# Interface mutations in a minibinder against a Methanospirillum PKD domain-containing protein

Target, a PKD domain-containing protein from Methanospirillum (possibly a single domain of it): MQPPHVTGYSTTPFEISPGVNDTAPLVPQKPVTINATANDWGNIVPTGNSSYQSYTNQTFITQSKPGADLTDVVVDSASKGNIPSWTFTDLTENHDIETIGNPAPGQVHVFFTASQRYGEKPLTVAFSSEQSFGSPTSWYWQFGDGCTNTTQNPIHTYESPGTYTVSLRASNGKTGGYSAWNNYITVTDG

Starting minibinder, 64 residues: MKEKLINLLSKPEKEKFVKIEDVTKEEFDEIADILNELEDEFKIKSARGYFKDNKLYIKIKFED

Co-folded model of the target and the binder:
């Protein structure tokens, strides 16, 4: 009965190559980093820029957010397509992984911008929701000073110093979206 | 509804993802208004949500 085949690396825990009388350093294994990110429509678990032990395997679950479609997973700048997971095996170098989703057709997702976020009173700001998805047909802005507006791209003037939370709800009749940013506008006395 | 949102917001995390089932359109509007009310108290940096099929999905980021 032959024993199972065993090759070179089994006799030391530290970096011995087969066939080499290796005085390899007894330096601890350098950890590697994996930066796992997703765009606003994607999701990845685990997320973030984290350190992992060398020579281990790490699996990432790649998804879309609800109301979105997963369109790509990009591993080390290479597109892998719509896949449900990715495993880095036998880690020896740093990696990047990014999930890319897109909004589902007809789902409202709200984004807004402002012409300026900072200035002396009176501060006139042109808001825009043109980057929103889902073809909204109604809007409800709250500018944080008690004023509201129902147009897509309102112009608003802040008369008092302060910091103001700005929010926008929008709908297309079947779906809706919401976005809010705390202290989005800062108005000073001068 | 406000009390339920306060309970959800009380645990310290860098960000939260919240799914709320059986939400009417009117309740979506109410929840959005309540989150605006609570932003200073819970140090909410931003919130983004969407509503479909009586479900509401919200991502909340907190100040550092």
């Amino acid at each position: 009965m032959q024993p199972p085949h065993v090759t070179g690396y089994s006799t030391t825990p530290f970096e011995i190559s087969p066939g080499v009388n290796d005085t390899a350093p007894l330096v601890p294994q350098k950890p590697v980093t994996i930066n796992a990110t997703a765009n606003d429509w994607g999701n990845i678990v685990p997320t973030g820029n984290s350190s992992y032990q060398s020579y281990t395997n790490q699996t990432f679950i790649t998804q879309s957010k609800p109301g979105a479609d997963l369109t790509d997973v990009v591993v080390d700048s290479a597109s892998k397509g719509n896949i449900p997971s990715w495993t880095f095996t036998d880690l020896t170098e740093n990696h990047d992984i990014e999930t890319i989703g897109n909004p589902a057709p007809g789902q409202v997702h709200v984004f807004f911008t402002a012409s300026q976020r900072y200035g002396e009173k009176p501060l006139t700001v042109a808001f825009s929701s043109e980057q929103s998805f889902g073809s909204p047909t109604s809007w409800y802005w709250q500018f944080g000073d008690g004023c509201t507006n129902t147009t897509q791209n309102p112009i608003h003037t802040y008369e008092s110093p302060g910091t103001y939370t700005v929010s926008l709800r929008a709908s297309n009749g079947k779906t809706g979206g919401y976005s809010a940013w705390n202290n989005y506008i800062t108005v000073t006395d001068g | 509804m406000k009390e339920k949102l306060i309970n959800l917001l009380s645990k310290p995390e860098k960000e939260k993802f919240v799914k709320i089932e059986d939400v009417t359109k009117e309740e979506f509007d109410e929840i959005a208004d309540i989150l605006n009310e609570l932003e200073d108290e819970f140090k909410i940096k931003s919130a983004r949500g969407y509503f479909k099929d009586n479900k509401l999905y919200i991502k909340i980021k907190f100040e550092d």

In the starting model, binder strand 2 paired through its backbone with target G176, Y178, A180 and N182. Binder helix 2 lay across target T165, R169 and Y178, while binder F17, Y50 and Y57 gathered around target P66.

All structures and effects on binding were computational predictions, not measurements. Each variant was made from and compared with the template, the best design up to that point. Residues belong to the binder unless identified as the target's.

## 1. F28→K, A47→Y and Y50→W

F28 rested against target R169, G176, G177 and Y178, and A47 paired with the backbone of target A180. Y50 contacted target P66, G67, Q107 and H109. Predicted binding was far weaker. The variant could not be placed reliably on the target, and no single mutation could be blamed.

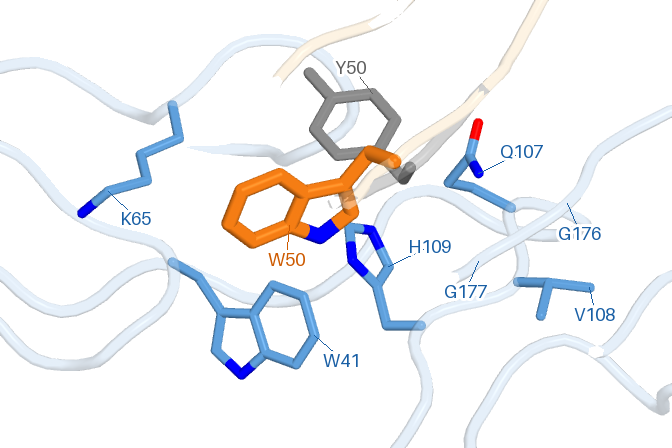
Y50→W overlaid on the template's pose near target Q107 and H109, with the old side chain gray, the new one orange and target residues blue. Dashes in these pictures mark polar contacts in a single prediction; the text follows the consensus of the predictions, so the two can differ.

## 2. E27→D

E27, in helix 2, had no consistent contact with the target. The variant was predicted to bind worse. D27 also stayed out of the interface, while K52 shifted from target T175 to target Q107. These contacts did not clearly explain the loss.

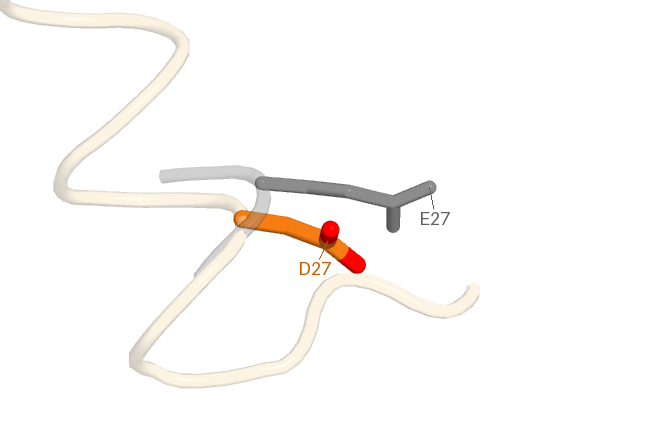
E27→D, with no target residue near enough to draw.

## 3. D29→N

D29, in helix 2, lay against target R169, forming a salt bridge and a backbone hydrogen bond. Predicted affinity was lower. N29 still hydrogen-bonded to the arginine, but the salt bridge disappeared, as did F28's contact with that residue and E39's hydrogen bond to target N182. A neutral amide probably complemented the positive arginine less well than an acid.

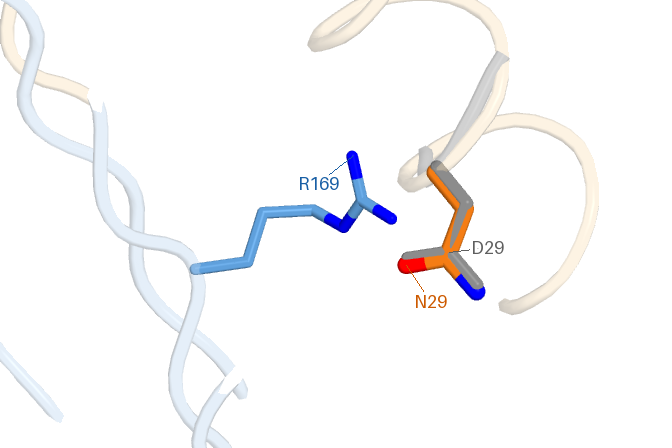
D29→N beside target R169.

## 4. F28→Y, N36→W and E63→Q

F28 covered target R169 and G176 through Y178, whereas N36 in helix 2 only grazed target T165, and loop residue E63 grazed target N182. The calculation strongly disfavored the combination, and no dependable binding mode emerged. The added hydroxyl or the bulky tryptophan may have crowded the helix face, but neither was tested alone.

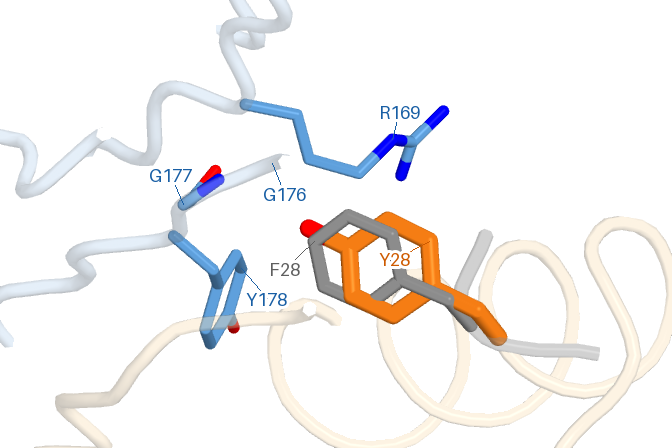
F28→Y overlaid on the template's pose, with target R169, G176, G177 and Y178.

## 5. F28→N

This mutation alone replaced the helix 2 ring that lay over target R169, G176, G177 and Y178. The variant was predicted to bind far worse, and its position on the target became uncertain. Glycines leave the backbone exposed as a flat surface, which a phenyl ring probably covered much better than a small polar amide could.

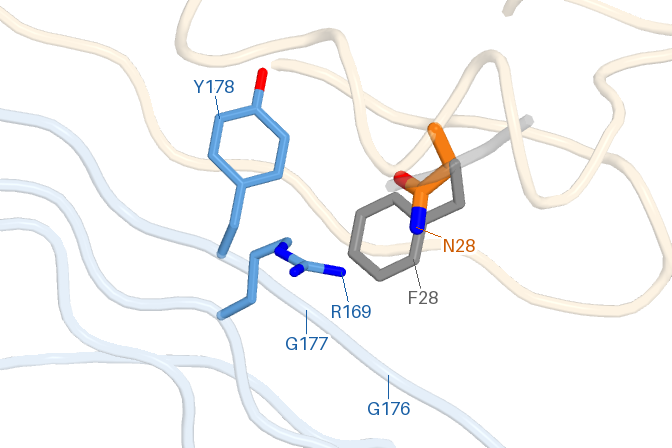
F28→N with target R169, G176, G177 and Y178.

## 6. K45→N

K45, in strand 2, paired with the backbone of target N182. Predicted affinity was about the same. N45 kept the pairing, which does not involve the side chain, and this likely explained the tolerance. F28's contact and D29's backbone hydrogen bond with target R169 were lost at no evident cost.

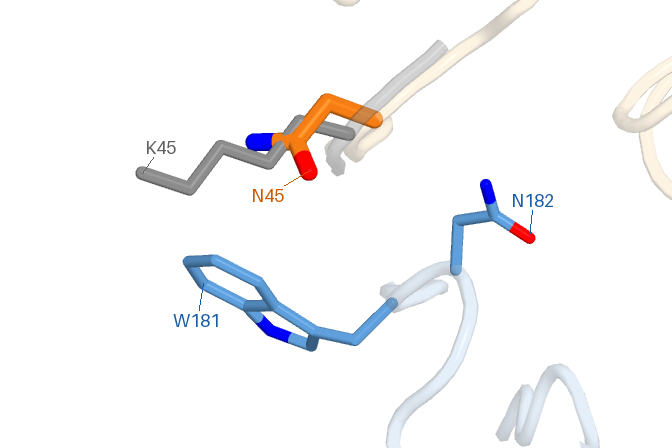
K45→N next to target W181 and N182.

## 7. E39→R, I44→Y and R48→G

E39, in helix 2, hydrogen-bonded to target T165 and N182, and loop residue I44 made a backbone hydrogen bond to the latter. R48, in strand 2, bonded to the backbone of target V110 and touched target F111. Predicted binding was much weaker.

R39 kept its hydrogen bond only to target T165, while Y44 and G48 made just glancing contact. The lost bonds and a flexible glycine in the pairing strand may all have contributed.

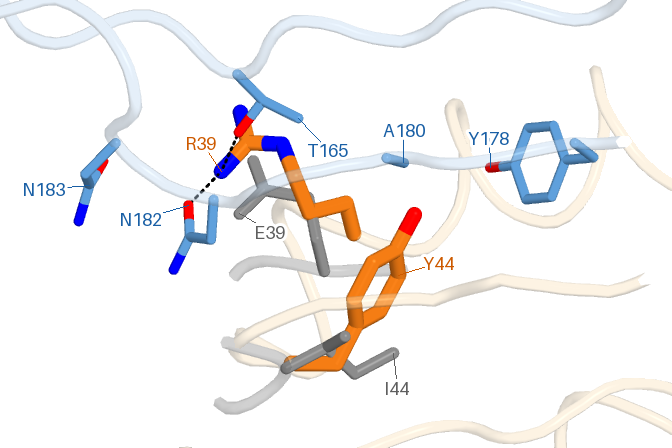
E39→R and I44→Y near target T165, Y178 and N182.

## 8. E39→Q

E39 touched and hydrogen-bonded to target T165 and N182. The calculation showed no real preference between the variant and the template. Q39 engaged only target T165, suggesting that neither the charge nor this side chain's bond to target N182 was essential.

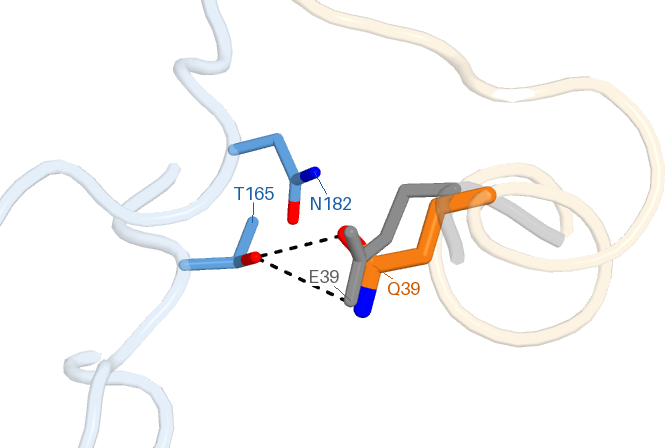
E39→Q with target T165 and N182.

## 9. A47→S, R48→Y and G49→T

In strand 2, A47 and G49 paired with target A180 and Y178, respectively, and R48 reached target V110 and F111. Predicted binding was essentially unchanged.

The backbone pairing survived, Y48 hydrogen-bonded to target H109, and T49 leaned on target Y178. N36 gained contacts with target Q142 and Y178, while D29 and E39 lost hydrogen bonds. With the strand still paired, gains and losses may have balanced.

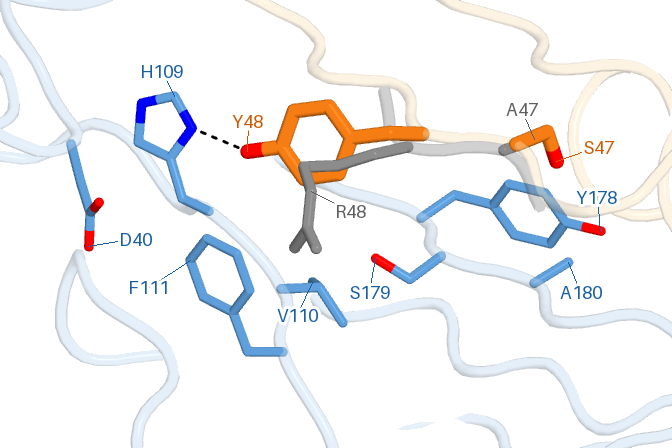
R48→Y and A47→S near target H109, V110, F111 and A180.

## 10. D29→E

This mutation lengthened the acid that formed a salt bridge with target R169. Predicted affinity stayed level. E29 retained the contact and backbone hydrogen bond, though not the salt bridge. Taken with D29→N, this suggested that negative charge near the arginine mattered more than a precisely formed ion pair.

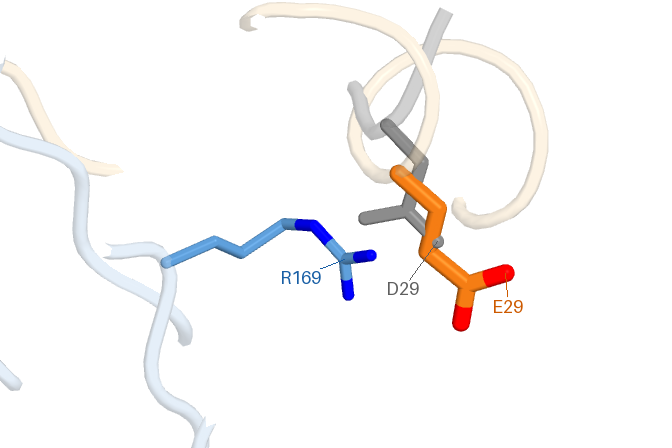
D29→E beside target R169.

## 11. F28→Y, E39→R and D40→L

Along helix 2, F28 sat on the patch around target G177, E39 bonded to target T165 and N182, and D40 had no lasting contact. Predicted affinity was far lower, and the model gave no trustworthy placement. Every variant that replaced F28 behaved this way, which made F28→Y a suspect, although E39→R had also appeared in a strongly disfavored combination.

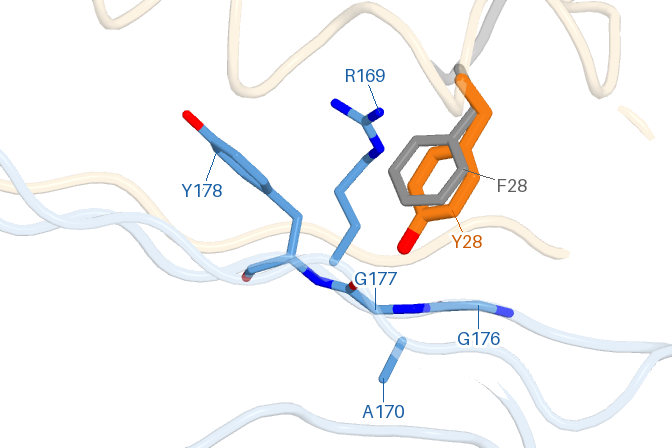
F28→Y overlaid on the template's pose, with target R169, A170 and G176 through Y178.

## 12. A32→I, D33→T and I44→H

In helix 2, A32 touched target Y178 and D33 brushed target Q142, while I44 made a backbone hydrogen bond to target N182. The variant was heavily disfavored by the calculation and could not be positioned with confidence. Adjacent β-branched residues may have destabilized the helix, but their effects were not separated from that of I44→H.

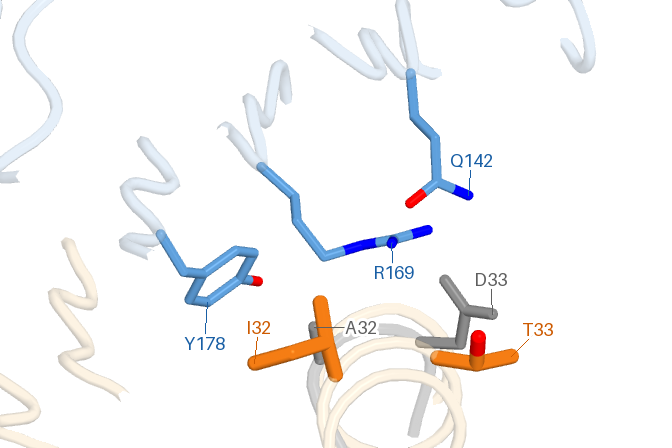
A32→I and D33→T with target Q142, R169 and Y178.

## 13. A32→D

The small side chain of A32 rested against target Y178. The variant was predicted to bind about as well as the template. D32 kept that contact, touched target Y140, hydrogen-bonded to target Q142 and formed a salt bridge with target R169. The cost of stripping water from a carboxylate may have cancelled these additions.

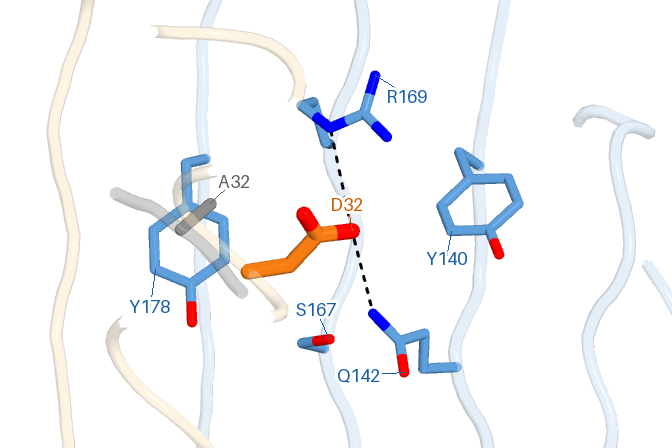
A32→D among target Y140, Q142, R169 and Y178.

## 14. I44→L

I44, in the loop before strand 2, made a backbone hydrogen bond to target N182. Predicted binding hardly moved. L44 preserved the bond, as might be expected when similar hydrophobic residues are exchanged at a main-chain contact. The starting design remained the template.

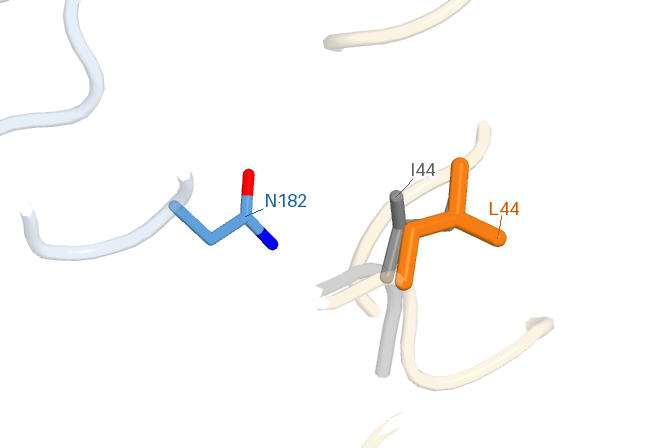
I44→L beside target N182.

## 15. E39→T

The long side chain of E39 hydrogen-bonded to target T165 and N182. Predicted affinity was higher, and this variant became the template.

T39 hydrogen-bonded to target T165 and touched target N182, which gained a hydrogen bond with the binder's D40. Because E39→Q had made little difference, removing the charge was unlikely to be the whole explanation. The shorter side chain may have fitted better and given D40 access to the target.

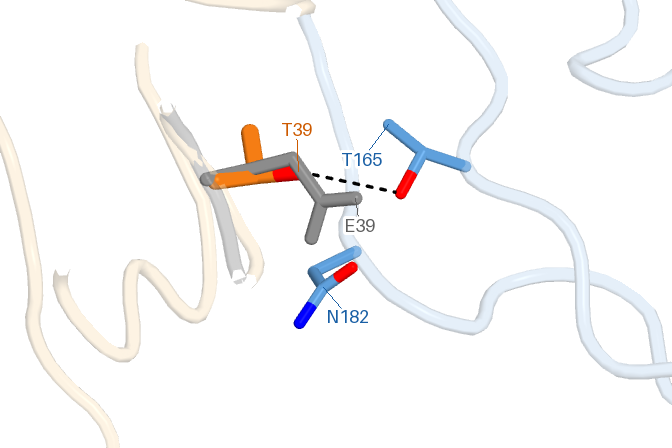
E39→T with target T165 and N182.

## 16. Y57→F

Y57, in strand 3, lay against target P66. Predicted affinity was similar to that of the T39 template, which was retained. F57 made no persistent target contact, suggesting that the tyrosine's contact with the proline contributed little.

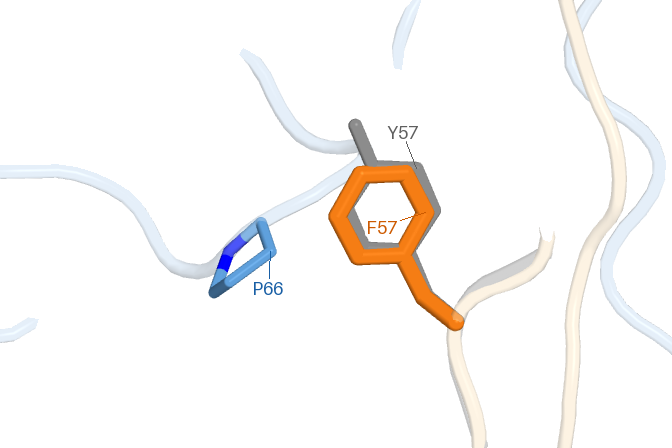
Y57→F near target P66.

## 17. N36→D, Y57→D and I58→L

In the template, N36 hydrogen-bonded to target Q142, S167 and Y178. In strand 3, Y57 touched target P66 and I58 had no regular contact. Predicted binding was stronger, and all three mutations were carried forward.

D36 kept the same partners, D57 held target P66 and bonded to the backbone of target G67, and L58 grazed target P66. Y50 lost its own bond to target G67. Elsewhere, F17 reached target N43, K19 bonded to target S64, and A32 gained a backbone hydrogen bond to target Y178. A charged acceptor at position 36 or a closer fit around the smaller residue 57 could have helped, but no mutation was isolated.

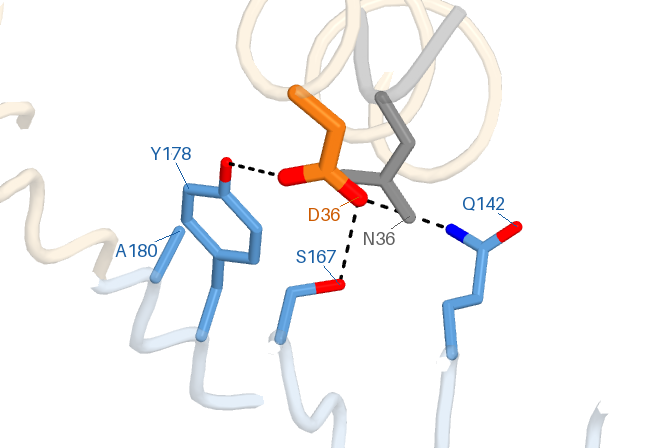
N36→D among target Q142, S167, Y178 and A180.

## 18. P12→D, K45→E and G49→A

Loop residue P12 had no stable target contact. K45 touched target W181 and paired with target N182, and G49 paired with target Y178. The calculation rated the variant about equal to the template, so the mutations were not kept.

D12 stayed off the interface, E45 reproduced the lysine's contacts, and A49 remained paired while adding packing against target Y178. Other contacts shifted both ways: R48 bonded to target S179, for example, while K19 released target S64. The intact strand pairing probably explained the tolerance.

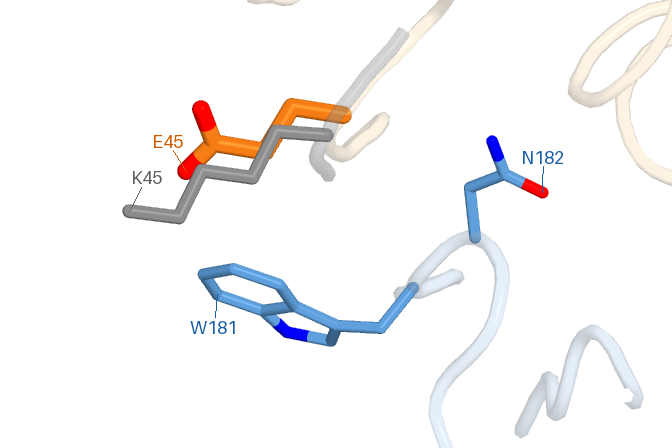
K45→E next to target W181 and N182.

## Final design

The best design was variant 17, which carried N36→D, E39→T, Y57→D and I58→L. It was predicted to bind far better than the starting design, and its interface was modelled with confidence.

Final sequence: MKEKLINLLSKPEKEKFVKIEDVTKEEFDEIADILDELTDEFKIKSARGYFKDNKLDLKIKFED

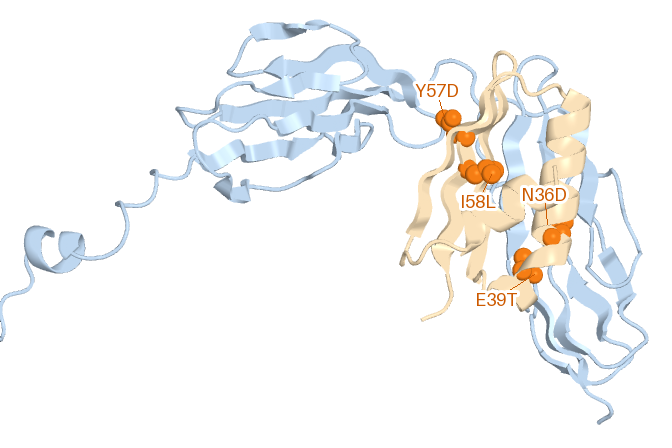
The final complex, with the target pale blue, the binder pale orange and the side chains that differ from the start shown as orange spheres.

## What the target wants from a binder

The predictions favored a binder strand paired with target G176 through N182 by the backbones of positions 45, 47, 49 and 51. Side chains there had some freedom: K, N or E served at 45, A or S at 47, and G, A or T at 49.

On helix 2, they favored phenylalanine at 28 over the target's glycine patch, an acid at 29 near target R169, and the short, polar threonine at 39 beside target T165 and N182. Aspartates at 36, facing target Q142, S167 and Y178, and at 57, facing target P66 and G67, were favored as a set with L58. Aromatic F17 and Y50 also contacted that target loop, although their separate contributions were untested.

The clearest changes to avoid were trading the F28 ring for a small polar group and neutralizing position 29. Shortening E27 was also disfavored, for unclear reasons. Combinations that put tryptophan at 36, arginine at 39, β-branched residues at 32 and 33, or glycine at 48 were predicted to bind far worse, so these substitutions warrant caution even though none was tested alone.